Scientist: The target is a MoaD/ThiS family protein: MMPPGIASRSCPSPRVAWWRSSTTCSSPVATVLIPSPLRSLCAGAATLEVAGATLGEVLRAIDVRCPGFYERAVEGGQVRPELSIALNGHAFRYGLTEPIAPNDEVTIVPAIGGG

The starting minibinder is: DIVKVVRFRDLGVNVEIEVSRYRDSNGRTRYALEIFLRRGGFVREYTFYLEAIKSDSQVDNFIENIMDVVLTLVKRFRAAVQ

In silico complex, binder last:
Amino acid sequence: MMPPGIASRSCPSPRVAWWRSSTTCSSPVATVLIPSPLRSLCAGAATLEVAGATLGEVLRAIDVRCPGFYERAVEGGQVRPELSIALNGHAFRYGLTEPIAPNDEVTIVPAIGGG
Amino acid sequence: DIVKVVRFRDLGVNVEIEVSRYRDSNGRTRYALEIFLRRGGFVREYTFYLEAIKSDSQVDNFIENIMDVVLTLVKRFRAAVQ
């Protein structure tokens, strides 16, 4: 835990609201498992560690490392139905505003079967 | 209803992949994926909703398409429990 002395007014999550100014500010870092069809965008990486306070920010951060990833993952402000996401192993219909905690594991699978 | 179960062992981890079909409250057919990783009394489960899968015939190819992600999860699980 960082000592007092660093203020972040733009941080979304100060620890405890006390006489302010002393909270270390950083976005949470998540581990993201990249689905195989998209790994070529990421130089073959199977996982990435990226900072972001929401799912949308995490996906944008991936796009910085993996140009084109966001377009392949998101359409019209929503995760594309071709992908499915589990957050710490739990399925849901996650919106892009879903909060991300430090050390969250985001697993993305291609949810389309050939046929 | 379970459509497909795949079981194997990798890196000393027992892996079970299940794809199931169910009816939602609107009567629509939906699919879900469950992955179970087991080693030394430890269990980790992953669940995904598969909105783009529309029929049983798509399930085999889907499982092939996710296998690299499953193997990555196995590696992470093995490191965490050993």

Colleague: Every structure and binding outcome here is computed by a model rather than measured.

Scientist: Would ordering leucine 73 to asparagine give me a better binder than I have now?

Colleague: No, the prediction is a much worse one. Leu73, on the binder's helix, rests against the target's Leu33 and Thr107, and the mutant has no reliable bound arrangement. A polar amide probably suits that greasy patch poorly.

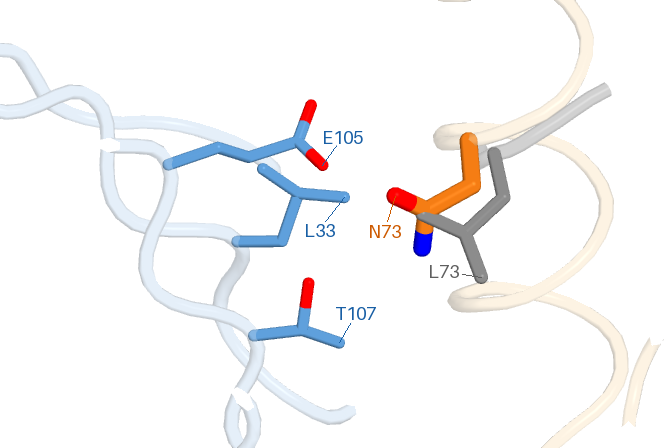
Leucine 73 to asparagine, with the old side chain gray, the new one orange, and target Leu33, Glu105 and Thr107 blue. Dashes in these pictures mark polar contacts in a single prediction; the text goes by what most predictions agree on, which may be fewer bonds.

Scientist: Does the tyrosine 46 to serine mutant hold the target more tightly?

Colleague: Seemingly not; its predicted grip loosens sharply. Tyr46, on the binder's fourth strand, lies against target Gly89 and Glu105 and hydrogen-bonds to the latter. Serine, apparently too short, only grazes Gly89. A new salt bridge from binder Arg44 to Glu105 doesn't compensate.

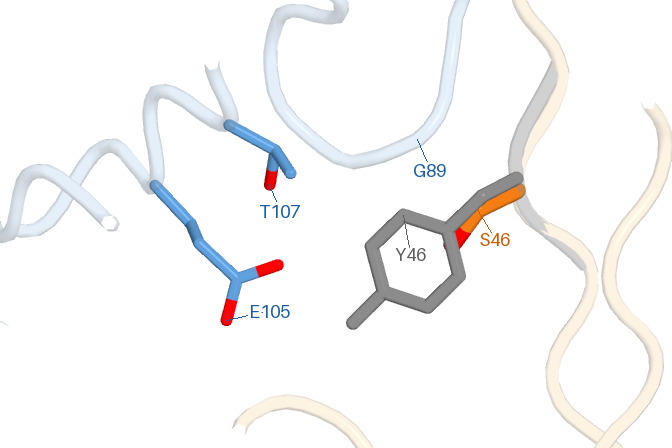
Tyrosine 46 to serine, beside target Gly89, Glu105 and Thr107.

Scientist: If leucine 50 to phenylalanine were the only change, would binding stay the same?

Colleague: No, it is predicted to fall steeply. This binder loop residue goes from brushing target Ala111 to pressing on Ser84 and Val109. Meanwhile, binder Thr47, Phe48 and Phe62 lose packing with target Ala91, Ile85 and Pro110, respectively, so the ring may crowd its neighbors out of place.

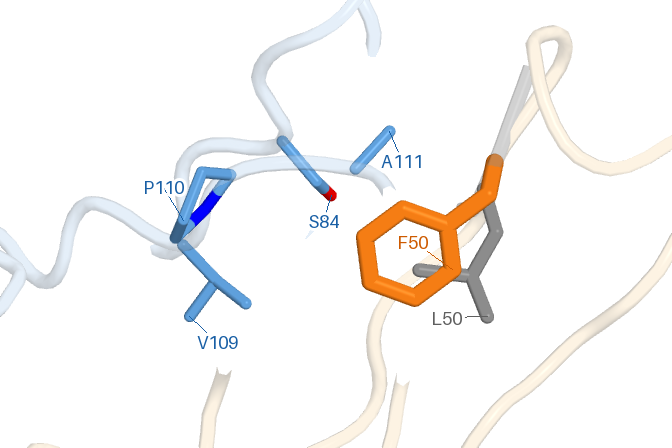
Leucine 50 to phenylalanine, near target Ser84, Val109, Pro110 and Ala111.

Scientist: Would leucine 50 to phenylalanine plus isoleucine 66 to threonine give me a better binder?

Colleague: No, a far worse one in the model, with no convincing placement. The phenylalanine was already harmful alone. Ile66, on the binder's helix, covers target Val109 and Pro110, and threonine offers less nonpolar surface, but its share of the loss is unclear.

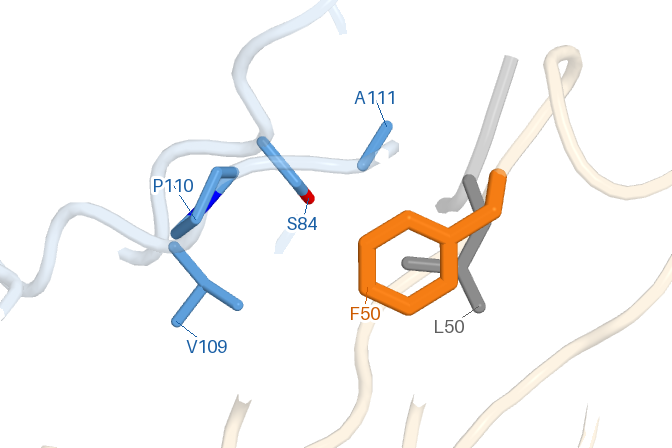
Leucine 50 to phenylalanine in the double mutant, with target Ser84, Val109, Pro110 and Ala111.

Scientist: Does phenylalanine 48 to serine with alanine 52 to isoleucine tighten the hold?

Colleague: Apparently not; the computed hold is much weaker, and the docking uncertain. From the binder's strand, Phe48 spans target Ser84, Ile85, Ala86, Thr107 and Val109, while binder Ala52 meets target Ile112 from the loop. Losing the ring could leave a cavity, though neither change is isolated.

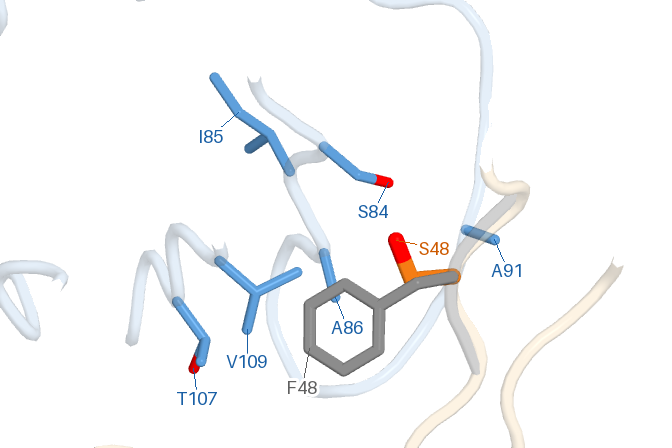
Phenylalanine 48 to serine, overlaid on the parent's pose near target Ser84, Ala86, Thr107 and Val109.

Scientist: With lysine 54 to isoleucine and aspartate 68 to proline, would binding remain the same?

Colleague: No, predicted binding increases, and this becomes the parent sequence. Binder loop position 54 has no lasting target contact either way. On the helix, Pro68 keeps aspartate's packing against target Ser36 but loses its hydrogen bond, while binder Asn65 gains a backbone hydrogen bond to that serine. Proline may reseat the helix, but either change could be responsible.

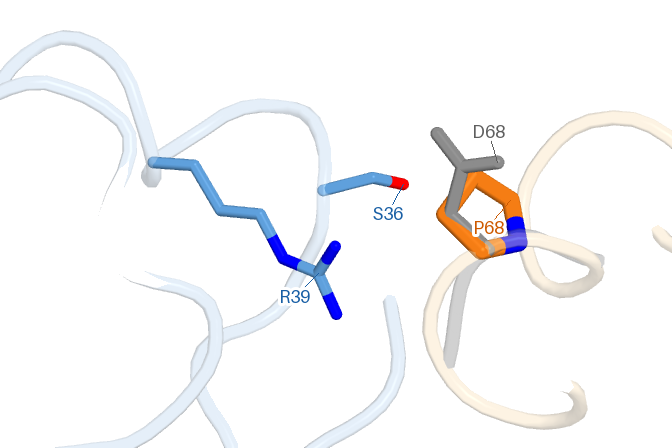
Aspartate 68 to proline, beside target Ser36 and Arg39.

Scientist: Would ordering phenylalanine 62 to aspartate improve on that new parent?

Colleague: No, expect a much worse binder. Phe62, on the binder's helix, sits against target Pro110 and Ala111, and the mutant cannot be placed with confidence. Burying a charge against those nonpolar residues is probably costly.

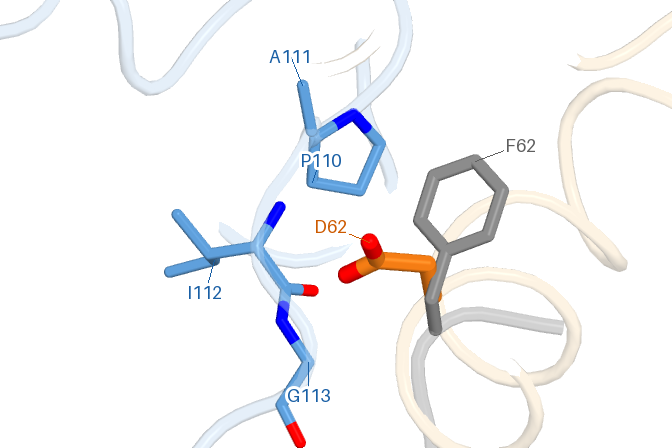
Phenylalanine 62 to aspartate, overlaid on the parent's pose near target Pro110, Ala111 and Ile112.

Scientist: Does the arginine 76 to alanine mutant grip more tightly?

Colleague: Seemingly not; its modelled grip slackens greatly. Arg76, on the binder's helix, lies along target Thr31, Leu33 and Glu105, forming a salt bridge with the glutamate. Alanine keeps only Leu33, and the binder sits differently, suggesting that arginine's reach and charge help orient it.

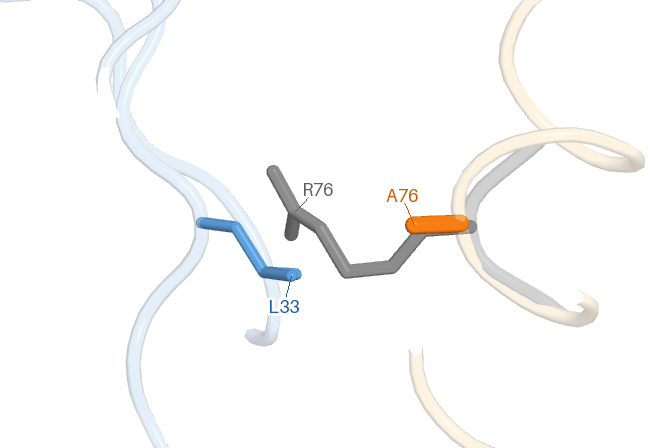
Arginine 76 to alanine near target Leu33, with the old binder overlaid on the new pose.

Scientist: If tyrosine 46 to leucine and phenylalanine 48 to tyrosine were the only differences, would binding hold steady?

Colleague: No, it drops heavily in the prediction, leaving no trustworthy complex. Leucine cannot reproduce binder Tyr46's hydrogen bond to target Glu105, and Tyr48 brings a hydroxyl to the closely packed site around target Ala86. Either could hurt.

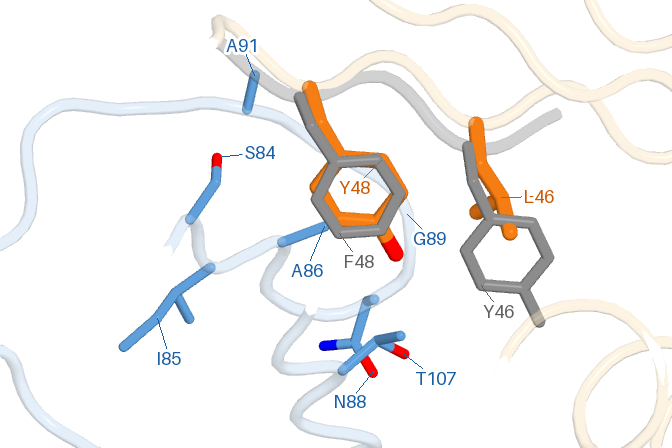
Tyrosine 46 to leucine and phenylalanine 48 to tyrosine, overlaid on the parent's pose near target Ala86, Gly89 and Thr107.

Scientist: Would tyrosine 49 to proline with phenylalanine 62 to leucine be a better binder to order?

Colleague: No, it is predicted to be worse. On the binder's strand, Pro49 keeps the backbone hydrogen bond to target Ser84 and contact with Ala91, but loses Phe92. Binder Leu62 trades target Pro110 for Ile112. The lost aromatic contact may matter, though this pair alone can't establish that.

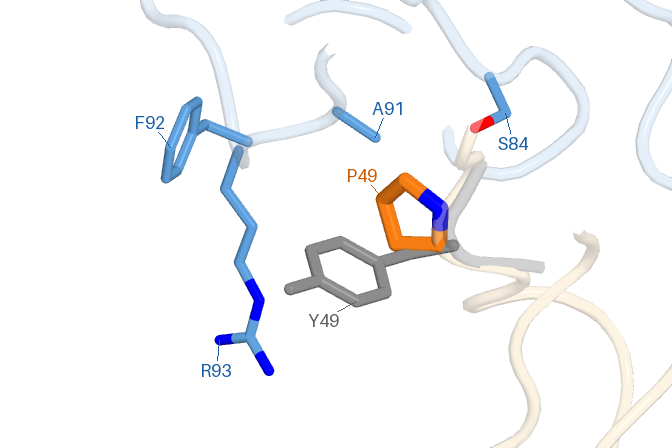
Tyrosine 49 to proline, beside target Ser84, Ala91, Phe92 and Arg93.

Scientist: Does phenylalanine 48 to tyrosine with arginine 76 to lysine hold on more firmly?

Colleague: It seems not; the predicted hold is far looser, with no dependable fit. Lysine keeps the charge but is shorter, so it may reach target Glu105 less well, while tyrosine adds polarity near target Ala86 and Val109. Their effects aren't separated here.

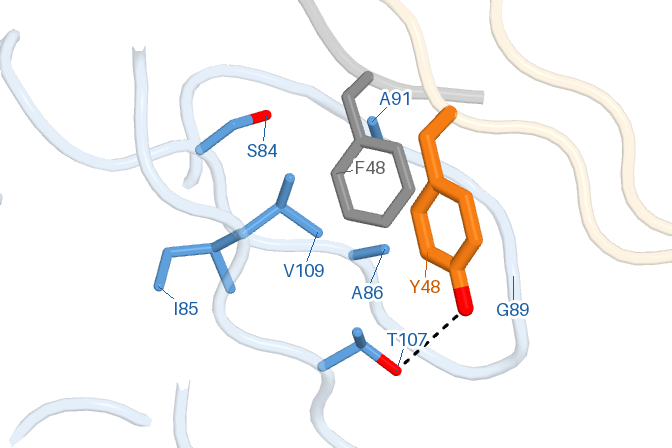
Phenylalanine 48 to tyrosine, among target Ser84, Ile85, Ala86, Thr107 and Val109.

Scientist: If arginine 30 to glutamate were the only difference, would binding remain the same?

Colleague: Yes, about the same in the model, and the parent sequence stays. Position 30, on the binder's third strand, makes no consistent target contact with either charge. Binder Glu51 loses its salt bridge to target Arg93, which suggests that bridge contributes little.

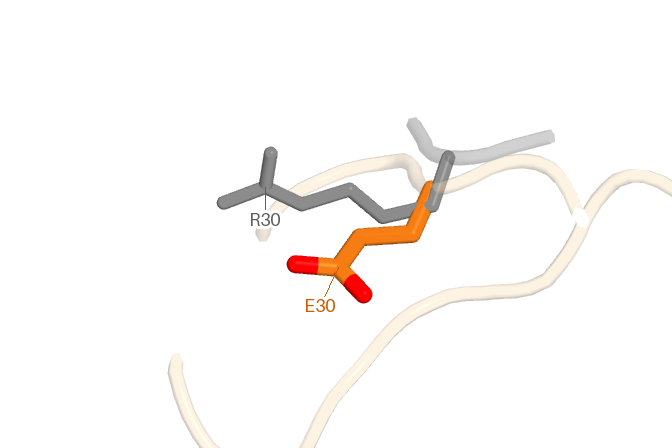
Arginine 30 to glutamate, with no target residue close enough to draw.

Scientist: Would ordering isoleucine 53 to tyrosine with asparagine 65 to aspartate get me a better binder?

Colleague: No, a much worse one is predicted, with its position unresolved. In the parent sequence, loop residue Ile53 touches target Ile112, and helix residue Asn65 bonds to target Ser36. A bulkier ring or a new charge might disrupt that region.

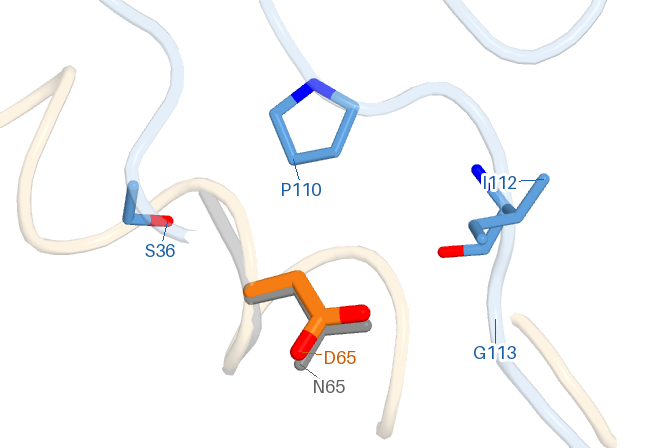
Asparagine 65 to aspartate, overlaid on the parent's pose near target Ser36, Pro110, Ile112 and Gly113.

Scientist: Does tyrosine 49 to glutamate plus arginine 76 to glutamine strengthen the grip?

Colleague: Apparently not; the computed grip weakens greatly, and no clear binding mode emerges. Glutamate lacks the ring that lies on target Ala91 and Phe92, and neutral glutamine cannot form a salt bridge with target Glu105. Both losses may contribute.

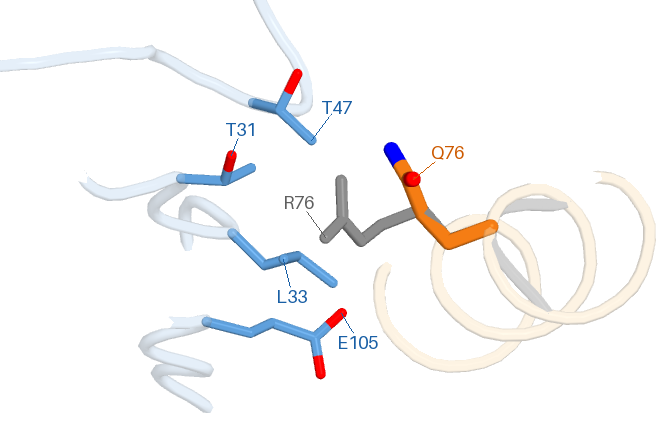
Arginine 76 to glutamine, overlaid on the parent's pose near target Thr31, Leu33 and Glu105.

Scientist: Would binding be unchanged with alanine 52 to lysine and isoleucine 53 to leucine?

Colleague: No, predicted binding falls a long way. Binder Ala52 only skims the target, whereas Lys52 presses against its Pro81, Glu82 and Ile112, and both new loop residues form backbone hydrogen bonds with target Ala111. However, position 53 stops packing against Ile112, and binder Phe62 loses Ala111. These mixed contacts don't readily explain so large a drop.

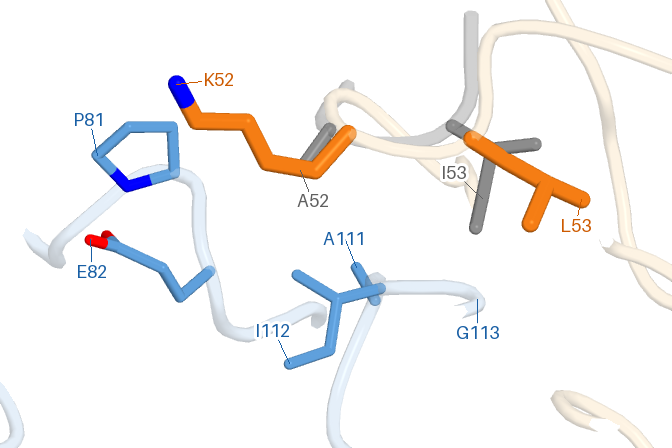
Alanine 52 to lysine and isoleucine 53 to leucine, near target Pro81, Glu82, Ala111 and Ile112.

Scientist: Would proline 68 to arginine with leucine 73 to arginine make a better binder?

Colleague: No, a far poorer one by prediction, without a credible docking. Binder Pro68 contacts target Ser36, and binder Leu73 contacts target Leu33 and Thr107. Long, charged side chains may fit neither place. That agrees with asparagine's result at 73, without isolating the cause.

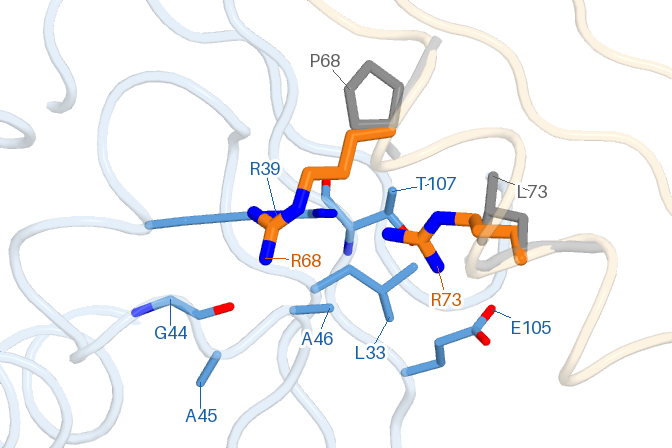
Proline 68 to arginine and leucine 73 to arginine, overlaid on the parent's pose near target Leu33, Arg39 and Thr107.

Scientist: Does phenylalanine 62 to leucine alone hold the target more tightly?

Colleague: Seemingly yes; predicted binding improves, making this the parent sequence. Leucine keeps target Ala111 and exchanges Pro110 for Ile112, while binder Arg44 gains a salt bridge to target Glu105. A smaller side chain that remains nonpolar may fit better here. This also points to proline 49 as the liability in the earlier pairing.

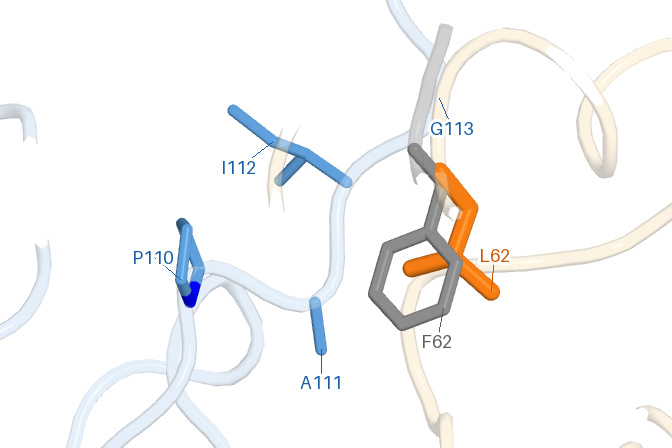
Phenylalanine 62 to leucine, beside target Pro110, Ala111, Ile112 and Gly113.

Scientist: If arginine 44 to leucine and valine 69 to alanine were the only differences from that parent, would binding stay level?

Colleague: No, the model has it decreasing sharply, with no secure placement. Leucine cannot keep the strand's salt bridge to target Glu105, and alanine shortens the helix side chain touching target Val109. Which matters more is unclear.

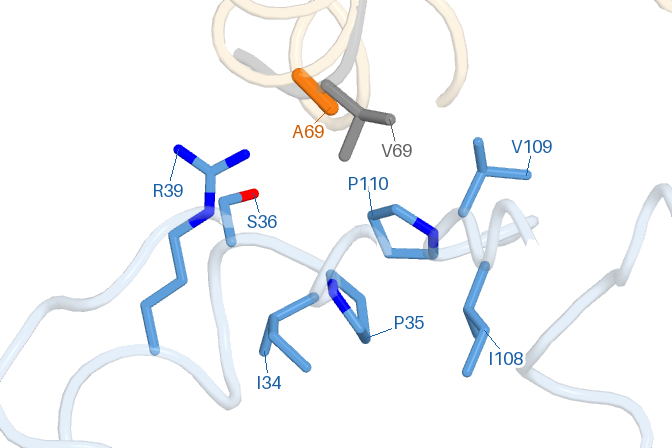
Valine 69 to alanine, overlaid on the parent's pose near target Pro35, Ser36, Val109 and Pro110.

Scientist: Would ordering just phenylalanine 48 to tyrosine give me a better binder?

Colleague: No, the prediction is much worse, and the bound geometry is uncertain. Only a hydroxyl is added, so the site formed by target Ser84, Ile85, Ala86, Thr107 and Val109 probably lacks room or a bonding partner for it. That could also account for both earlier pairs containing this change.

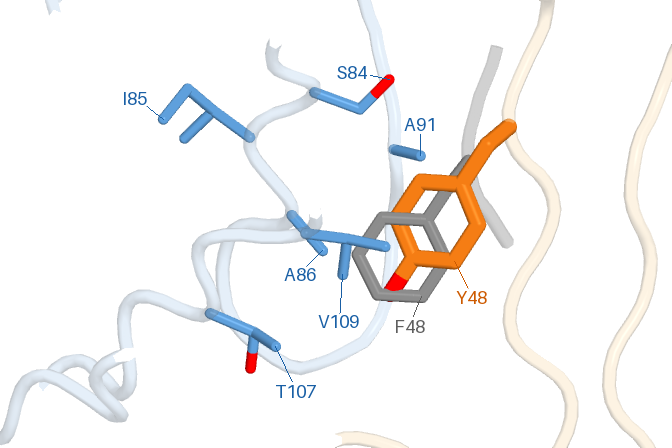
Phenylalanine 48 to tyrosine, surrounded by target Ser84, Ile85, Ala86, Ala91, Thr107 and Val109.

Scientist: Which design comes out best overall?

Colleague: The one carrying lysine 54 to isoleucine, aspartate 68 to proline and phenylalanine 62 to leucine. Its interface is modelled confidently, and it is predicted to bind far better than the starting design.

Its sequence is: DIVKVVRFRDLGVNVEIEVSRYRDSNGRTRYALEIFLRRGGFVREYTFYLEAIISDSQVDNLIENIMPVVLTLVKRFRAAVQ

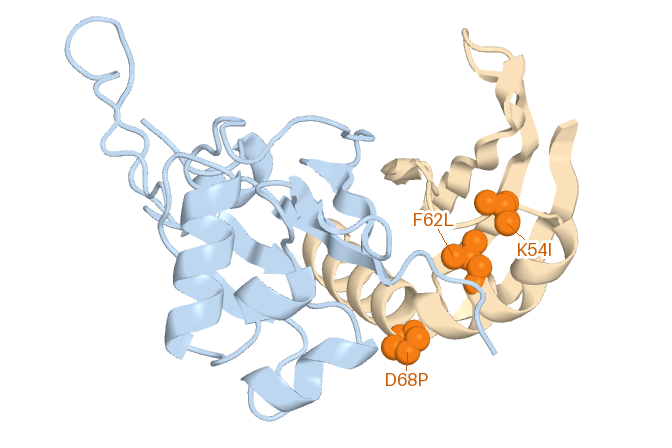
The whole final complex, with the target pale blue, the binder pale orange and the changed side chains as orange spheres.

Scientist: So what does this target want from a binder?

Colleague: The predictions favor a strand and a helix working together. On the binder's strand, Thr47 and Tyr49 make backbone hydrogen bonds to the target. Position 48 prefers phenylalanine, while tyrosines at 46 and 49 reach target Glu105 and Phe92, respectively.

On the helix, nonpolar Leu62, Ile66, Val69 and Leu73 cover target Leu33, Thr107 and the stretch from Val109 to Ile112, and binder Arg76 supplies a long, positive partner for Glu105. Binder Pro68 and Ile54 are supported only as a pair.

The predictions argue against polar or charged replacements at 62 and 73, truncating 46 or 76, adding a hydroxyl at 48, proline at 49 and a bulky ring at 50. They also favor preserving the existing packing over gaining loop contacts at its expense.